Side-chain replacements in a nanobody against a WYL domain protein

Our target was a WYL domain-containing protein from Bacillaceae: MEGVLERGLSNKQKVEIVYIDSEGRITQRFVRITVIREDTIFAYCYWRKQVRSFKRKNILSAYPVQARYASLT

The starting nanobody, numbered sequentially along its chain, was: EVQLVESGGGLVQPGRSLTLSCAASGSTSEYHVMGWYRQAPGKQRELVAAIHRNGTHYADSVKGRFTISRDNAKNSIYLQMNSLRPEDTALYYCARVDLDDGNYYYWGQGTQVTVSS

The predicted pose of the binder on its target:
């Protein structure tokens, strides 16, 4: 997972994350990572159309967008 | 449609262990998140643990004591609960989240866990 986040940042690639919010809801989000810090990432969230912070411990999984869709069919 | 059936709940003494099981009757894929939620009387339902592919997540209150696992051949997930405390008393629900459908939830009916002296 950490490698996907780092490559997403450096390659400016869209990443799919499965995220657990503060209320315990599991959501799928597409993001463009802008900053990676110790406990937090900052990313443009396509749902919200704005930059959001995401706690790294609450990211359940992360995938490059093409890799995930290639495995569906 | 998807049916989720929990089992393994019961009455146990503090410090003991239980294993919860959840069998799913529908097809599952790597794009489904499975997890355990719990609800104690008078409290909101809270996430206990979740699994998606190789990723796992635990509530802070259960880290180090509970372990979620999955057996894809049996279409099942499990929750190993060690060092149980009275605060773990709750109705435990299995859940499946279908990410392809905008995070649609399927819920089991729950299995009761009671931790009491």
């Amino acid at each position: 997972m950490e490698g996907v986040l780092e490559r997403g940042l450096s390659n400016k690639q869209k990443v799919e994350i499965v995220y657990i919010d503060s209320e315990g809801r599991i959501t799928q989000r597409f993001v463009r990572i802008t900053v990676i810090r110790e406990d937090t990432i900052f990313a443009y969230c396509y749902w919200r159309k704005q930059v959001r912070s995401f706690k790294r411990k609450n990211i359940l999984s992360a995938y490059p967008v093409q890799a995930r869709y290639a495995s569906l069919t | 449609e998807v049916q989720l059936v929990e089992s393994g709940g019961g009455l146990v003494q503090p410090g003991r262990s239980l294993t919860l099981s959840c069998a799913a009757s529908g097809s599952t894929s790597e794009y489904h998140v499975m997890g355990w939620y719990r609800q104690a009387p008078g409290k909101q339902r809270e996430l206990v643990a979740a699994i998606h592919r190789n990723g796992t997540h635990y509530a802070d209150s259960v880290k180090g004591r509970f372990t979620i696992s999955r057996d894809n051949a049996k279409n099942s997930i499990y929750l190993q609960m060690n060092s149980l405390r009275p605060e773990d008393t709750a109705l435990y629900y299995c859940a499946r989240v279908d990410l392809d459908d905008g995070n649609y939830y399927y819920w089991g009916q729950g299995t009761q866990v009671t931790v009491s002296s």

Every structure and binding outcome here came from prediction, and nothing was measured.

The first step was E30D+V33L+A50L+I51L, and judged against the starting design, its predicted hold was far looser. The binder's Val33 had rested on the target's Ile26 and Leu60, with Ala50 just reaching both. Two leucines may have crowded that hydrophobic patch, but the variant had no reliable placement to confirm it.

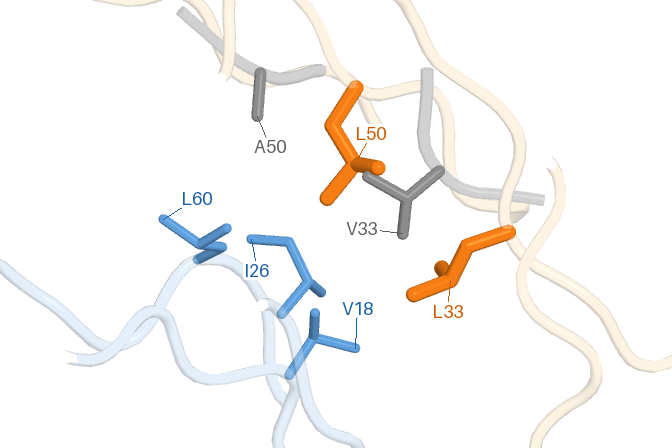
V33L and A50L near target Ile26 and Leu60, with old side chains gray, new ones orange and target residues blue. Throughout, dashed lines are the polar contacts of just the one model drawn; the text goes by what most predictions agree on, which may be fewer bonds.

Next, H52F+G55A+H57F+N103S was predicted to leave the nanobody less able to bind. Its two CDR2 histidines had hydrogen-bonded to the target's Ser61 and Lys57 backbone. The phenylalanines kept hydrophobic contact but could make neither bond, which perhaps outweighed the new contacts from binder Ala55 and Ser103.

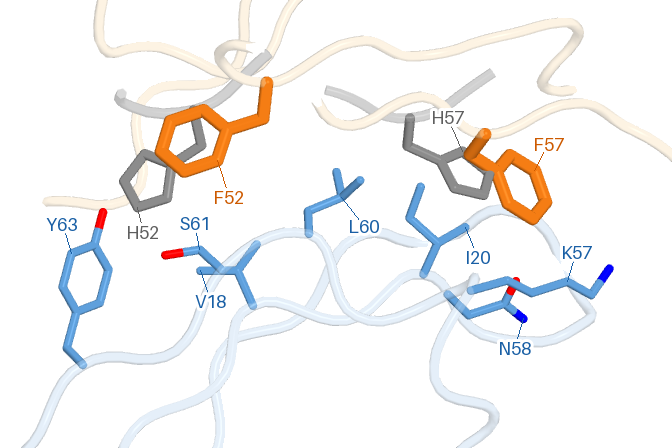
H52F and H57F near target Ile20, Lys57, Leu60 and Ser61.

Step three altered the binder by Y31D+V33Y+H52T+H57W, and its modelled grip loosened. All four original residues had touched the target, three of them through hydrogen bonds. No dependable complex emerged, so the loss could not be traced to any one replacement.

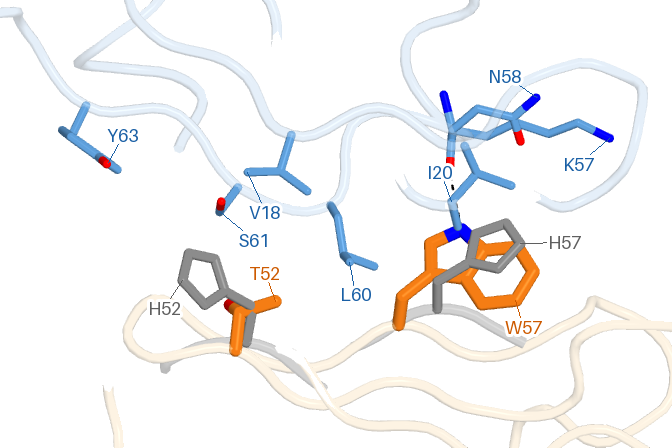
H57W and H52T near target Ile20, Asn58 and Ser61.

After Y31H+V97W+N103F+Y105W, the binder showed a large loss in predicted affinity. In CDR3, its Val97, Asn103 and Tyr105 had met the target strand at Ile26 and Thr27. Three larger side chains there may have been too much, though their placement remained uncertain.

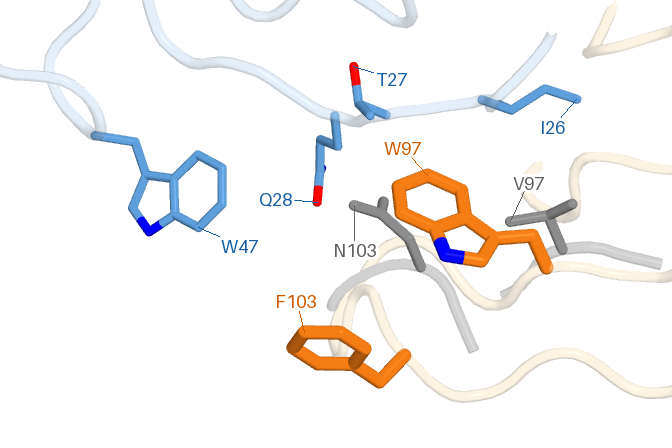
V97W and N103F near target Ile26, Thr27 and Trp47.

Versus the start, still the best design so far, Y31D+R53V+V97M+N103F was computed to bind far worse. Binder Arg53 had both leaned on and hydrogen-bonded to target Tyr63, and a valine side chain cannot form such a bond. Without a trustworthy structure, that was only one possible cause.

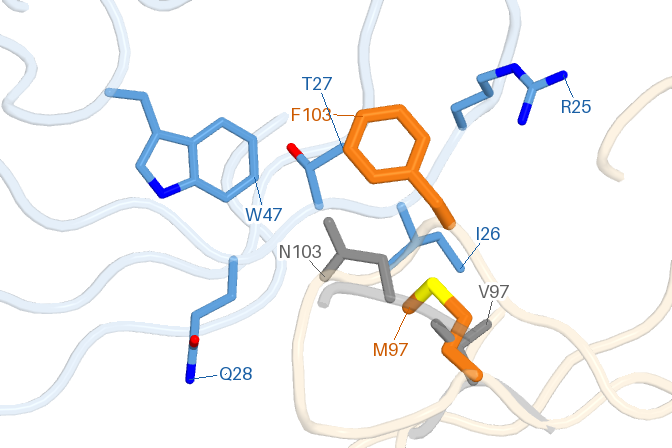
N103F and V97M laid onto the earlier pose, near target Ile26 and Thr27.

With E30S+Y105W, the predicted hold was looser than the starting design's. The binder's Glu30 had hydrogen-bonded to target Ser71, and its Tyr105 to the target's Ile26 backbone. A shorter serine and a bulkier tryptophan might have disturbed these bonds, but the variant could not be placed with confidence.

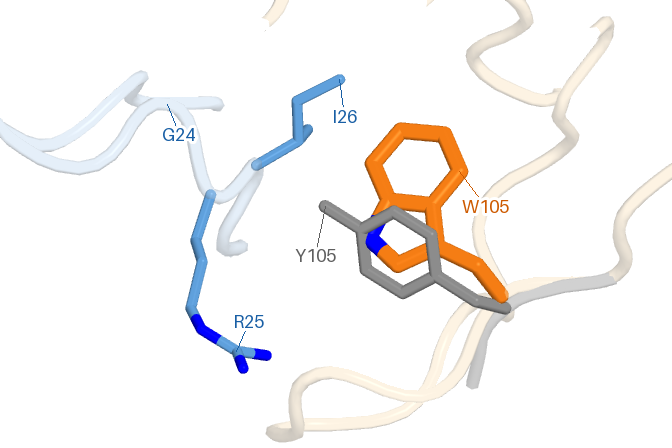
Y105W laid onto the earlier pose, beside target Gly24, Arg25 and Ile26.

Step seven, A50T+H57A, was expected to leave the nanobody much less able to bind. It removed the ring that had lain against the target's Ile20 and Asn58, and added a branched, polar side chain near target Leu60. Either could have hurt, and no clear binding arrangement emerged.

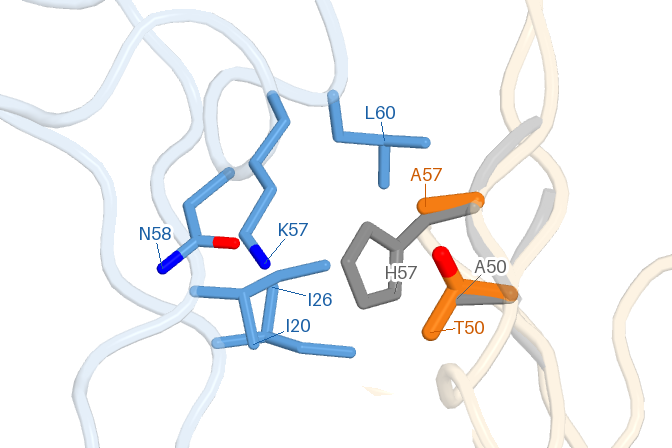
H57A and A50T laid onto the earlier pose, near target Ile20, Asn58 and Leu60.

The binder was then altered by E30N+H57I+L99Y+Y105T, which greatly loosened its computed grip. Three hydrogen-bonding residues changed together with Leu99, which had nestled against the target's Val18 and Gln28. The resulting structure was too uncertain to show which mattered.

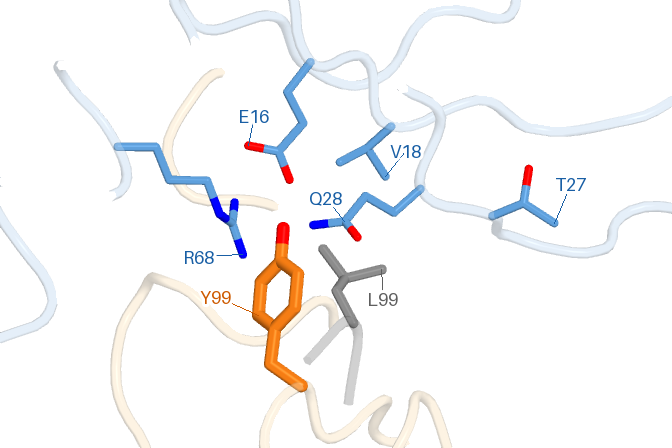
L99Y laid onto the earlier pose, near target Val18 and Gln28.

After Y31I+A50W+V97Y+Y105S, predicted affinity fell far below that of the start. The binder's small Ala50 and Val97 had both sat by target Ile26, so large aromatic rings may have lacked room. Again, there was no reliable complex to inspect.

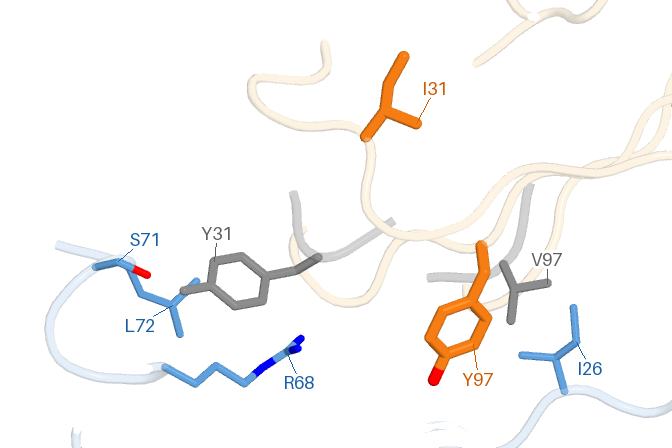
V97Y and Y31I laid onto the earlier pose, near target Ile26, Arg68 and Leu72.

Versus the start, E30L+V33I+V97F+N103G was predicted to bind about equally well. The nanobody shifted, its Ile33 reaching the target's Val18 and Ile26 through Gln28, and its Phe97 reaching target Trp47. Meanwhile, binder Leu47 left target Ile20, and binder His52 left target Leu60. Gains and losses apparently cancelled, and the starting design was kept.

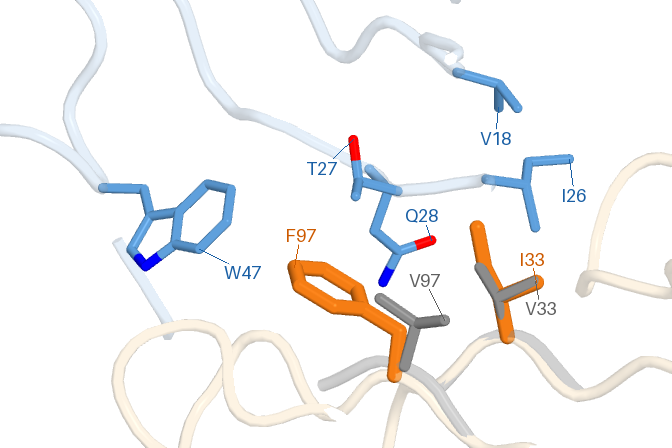
V33I and V97F near target Val18, Gln28 and Trp47, with the old binder laid onto the new pose.

Judged against that same design, I51Y+R53M+V97F+Y105W had a far looser modelled hold. The binder's Arg53 and Tyr105 had been hydrogen-bond partners for the target's Tyr63 and Ile26 backbone. Phe97 had just been tolerated in different company, which cast suspicion on the other replacements, but no convincing structure settled the question.

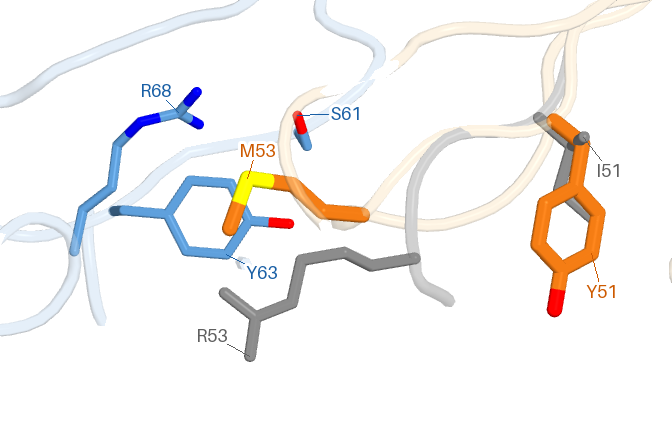
R53M and I51Y laid onto the earlier pose, near target Ser61 and Tyr63.

Step twelve, H57W+N103S, was predicted to leave the nanobody better able to bind. Like histidine, tryptophan has a ring NH, and Trp57 kept the contacts with the target's Ile20, Asn58 and Lys57 backbone while adding a hydrogen bond to Asn58. Binder Ser103 traded contact with target Thr27 for hydrogen bonds to the target's Arg25 and Ile26 backbone, the former through its own backbone. These bonds plausibly outweighed reduced contact with target Tyr63 and Arg68. Neither replacement was tested alone, and both were carried forward in the best design so far.

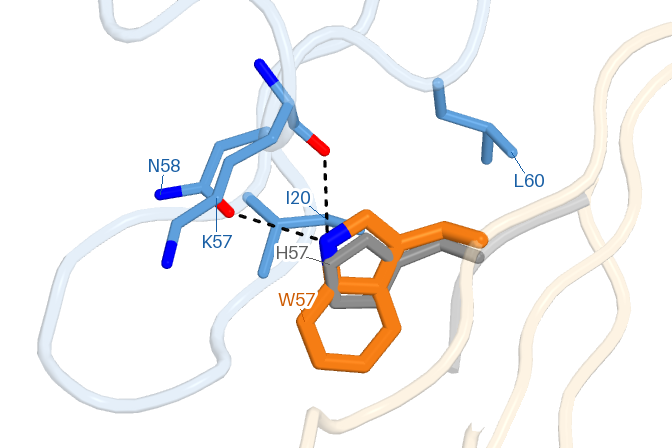
H57W near target Ile20, Lys57, Asn58 and Leu60.

That binder was altered by T56L+W57L+S103Q+Y105F, and its predicted grip loosened sharply. Leucine lacked the ring NH that Trp57 had offered the target's helix, and phenylalanine lacked the hydroxyl of binder Tyr105. Lost hydrogen bonds were a reasonable guess, although the variant's position was unresolved.

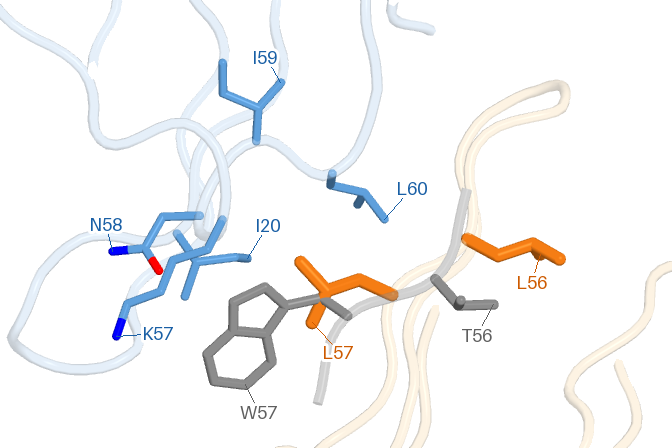
W57L and T56L near target Ile20, Asn58 and Leu60.

After H52F+V97T+L99G+S103G, computed affinity dropped far below that of the best design so far. Binder Phe52 lost the hydrogen bond to target Ser61, and the glycines gave up most of their predecessors' contacts with the target's Val18 and Arg25 through Gln28. The nanobody moved, and a new bond from its Thr97 to target Gln28 apparently could not compensate.

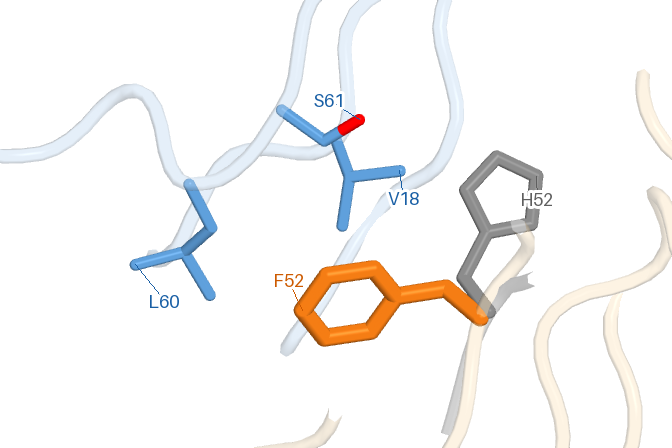
H52F near target Val18, Leu60 and Ser61, with the old binder laid onto the new pose.

Versus the best design so far, H52R+L99K was predicted to bind worse. Binder Arg52 kept the bond to target Ser61 and gained a salt bridge with target Glu16, but approached the target's likewise positive Arg68. Binder Lys99 found no lasting contact, and as the nanobody shifted, its Asp60 lost a salt bridge with target Lys57. The new charge pair seemed to come at too high a price.

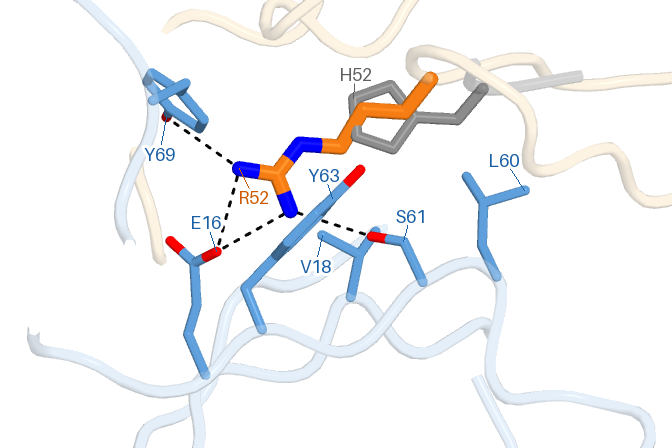
H52R near target Glu16, Leu60, Ser61 and Tyr63.

With Y31I+H52F+R53Y+W57F, the modelled hold was far looser than that of the best design so far. Both phenylalanines found hydrophobic partners but gave up hydrogen bonds to the target's Ser61, Lys57 and Asn58. The binder also shifted, losing framework contacts with target Gly24 and Ile20. Aromatic surface alone appeared insufficient here.

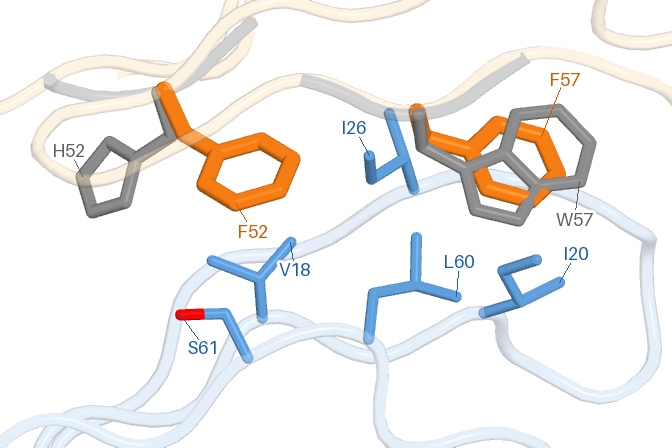
H52F and W57F near target Ile20, Leu60 and Ser61, with the old binder laid onto the new pose.

Step seventeen, Y31R+N54D+D100E+D101Y, was predicted to leave the nanobody better able to bind. Binder Asn54 had only grazed target Tyr63, the other three positions had made no stable contact, and none of the new residues made any. The contacts therefore did not explain the gain. All four replacements joined the best design so far.

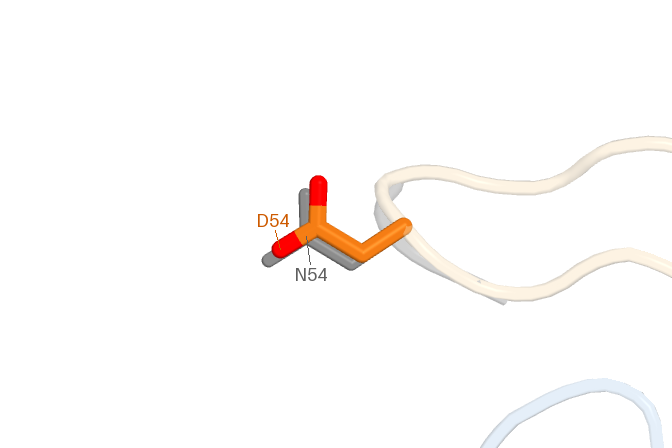
N54D, with no target residue close enough to be drawn.

This binder was altered by T28I+H52F+G55A+W57H, and its computed grip loosened. Its Phe52 gained contact with target Val18 but lost the hydrogen bond to target Ser61. Its His57 still bonded to the target's Lys57 backbone, but no longer to Asn58. Once more, extra hydrophobic contact seemed a poor trade for hydrogen bonds.

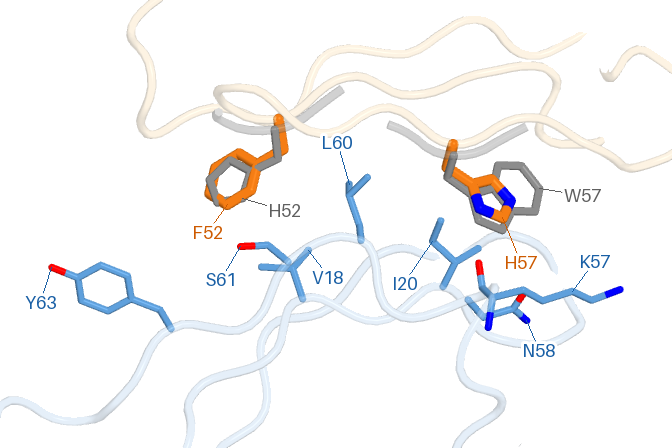
H52F and W57H near target Val18, Lys57, Asn58 and Ser61.

The best design overall was thus the one from step seventeen: EVQLVESGGGLVQPGRSLTLSCAASGSTSERHVMGWYRQAPGKQRELVAAIHRDGTWYADSVKGRFTISRDNAKNSIYLQMNSLRPEDTALYYCARVDLEYGSYYYWGQGTQVTVSS

It carried Y31R+N54D+H57W+D100E+D101Y+N103S and was predicted to bind far better than the start, with moderate confidence in its interface.

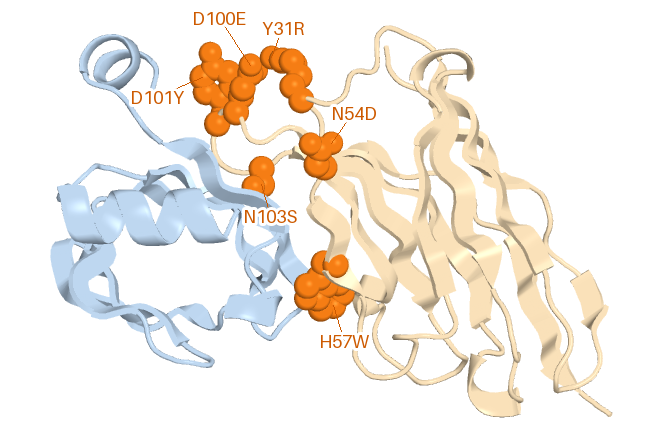
The whole final complex, with the target pale blue, the binder pale orange and side chains that differ from the start as orange spheres.

So what did this target want from a binder? The predictions favored modest hydrophobic side chains over its Val18, Ile20, Ile26 and Leu60, supplied by the binder's Val33, Leu47, Ala50 and Leu99. Beside that patch they favored rings that could also hydrogen-bond, with binder His52 at target Ser61 and binder Trp57 at target Lys57 and Asn58.

Along the target strand from Gly24 to Ile26, the favored design made hydrogen bonds through its Tyr37, the Gly102 backbone, a small polar Ser103 and Tyr105. It also kept its Arg53 against target Tyr63 and its acidic Asp60 paired with target Lys57.

The predictions disfavored designs that enlarged the binder's Ala50, replaced its His52, Leu99 or Tyr105, or left its position 57 without a ring NH. Because every step combined replacements, these were recurring patterns rather than isolated effects.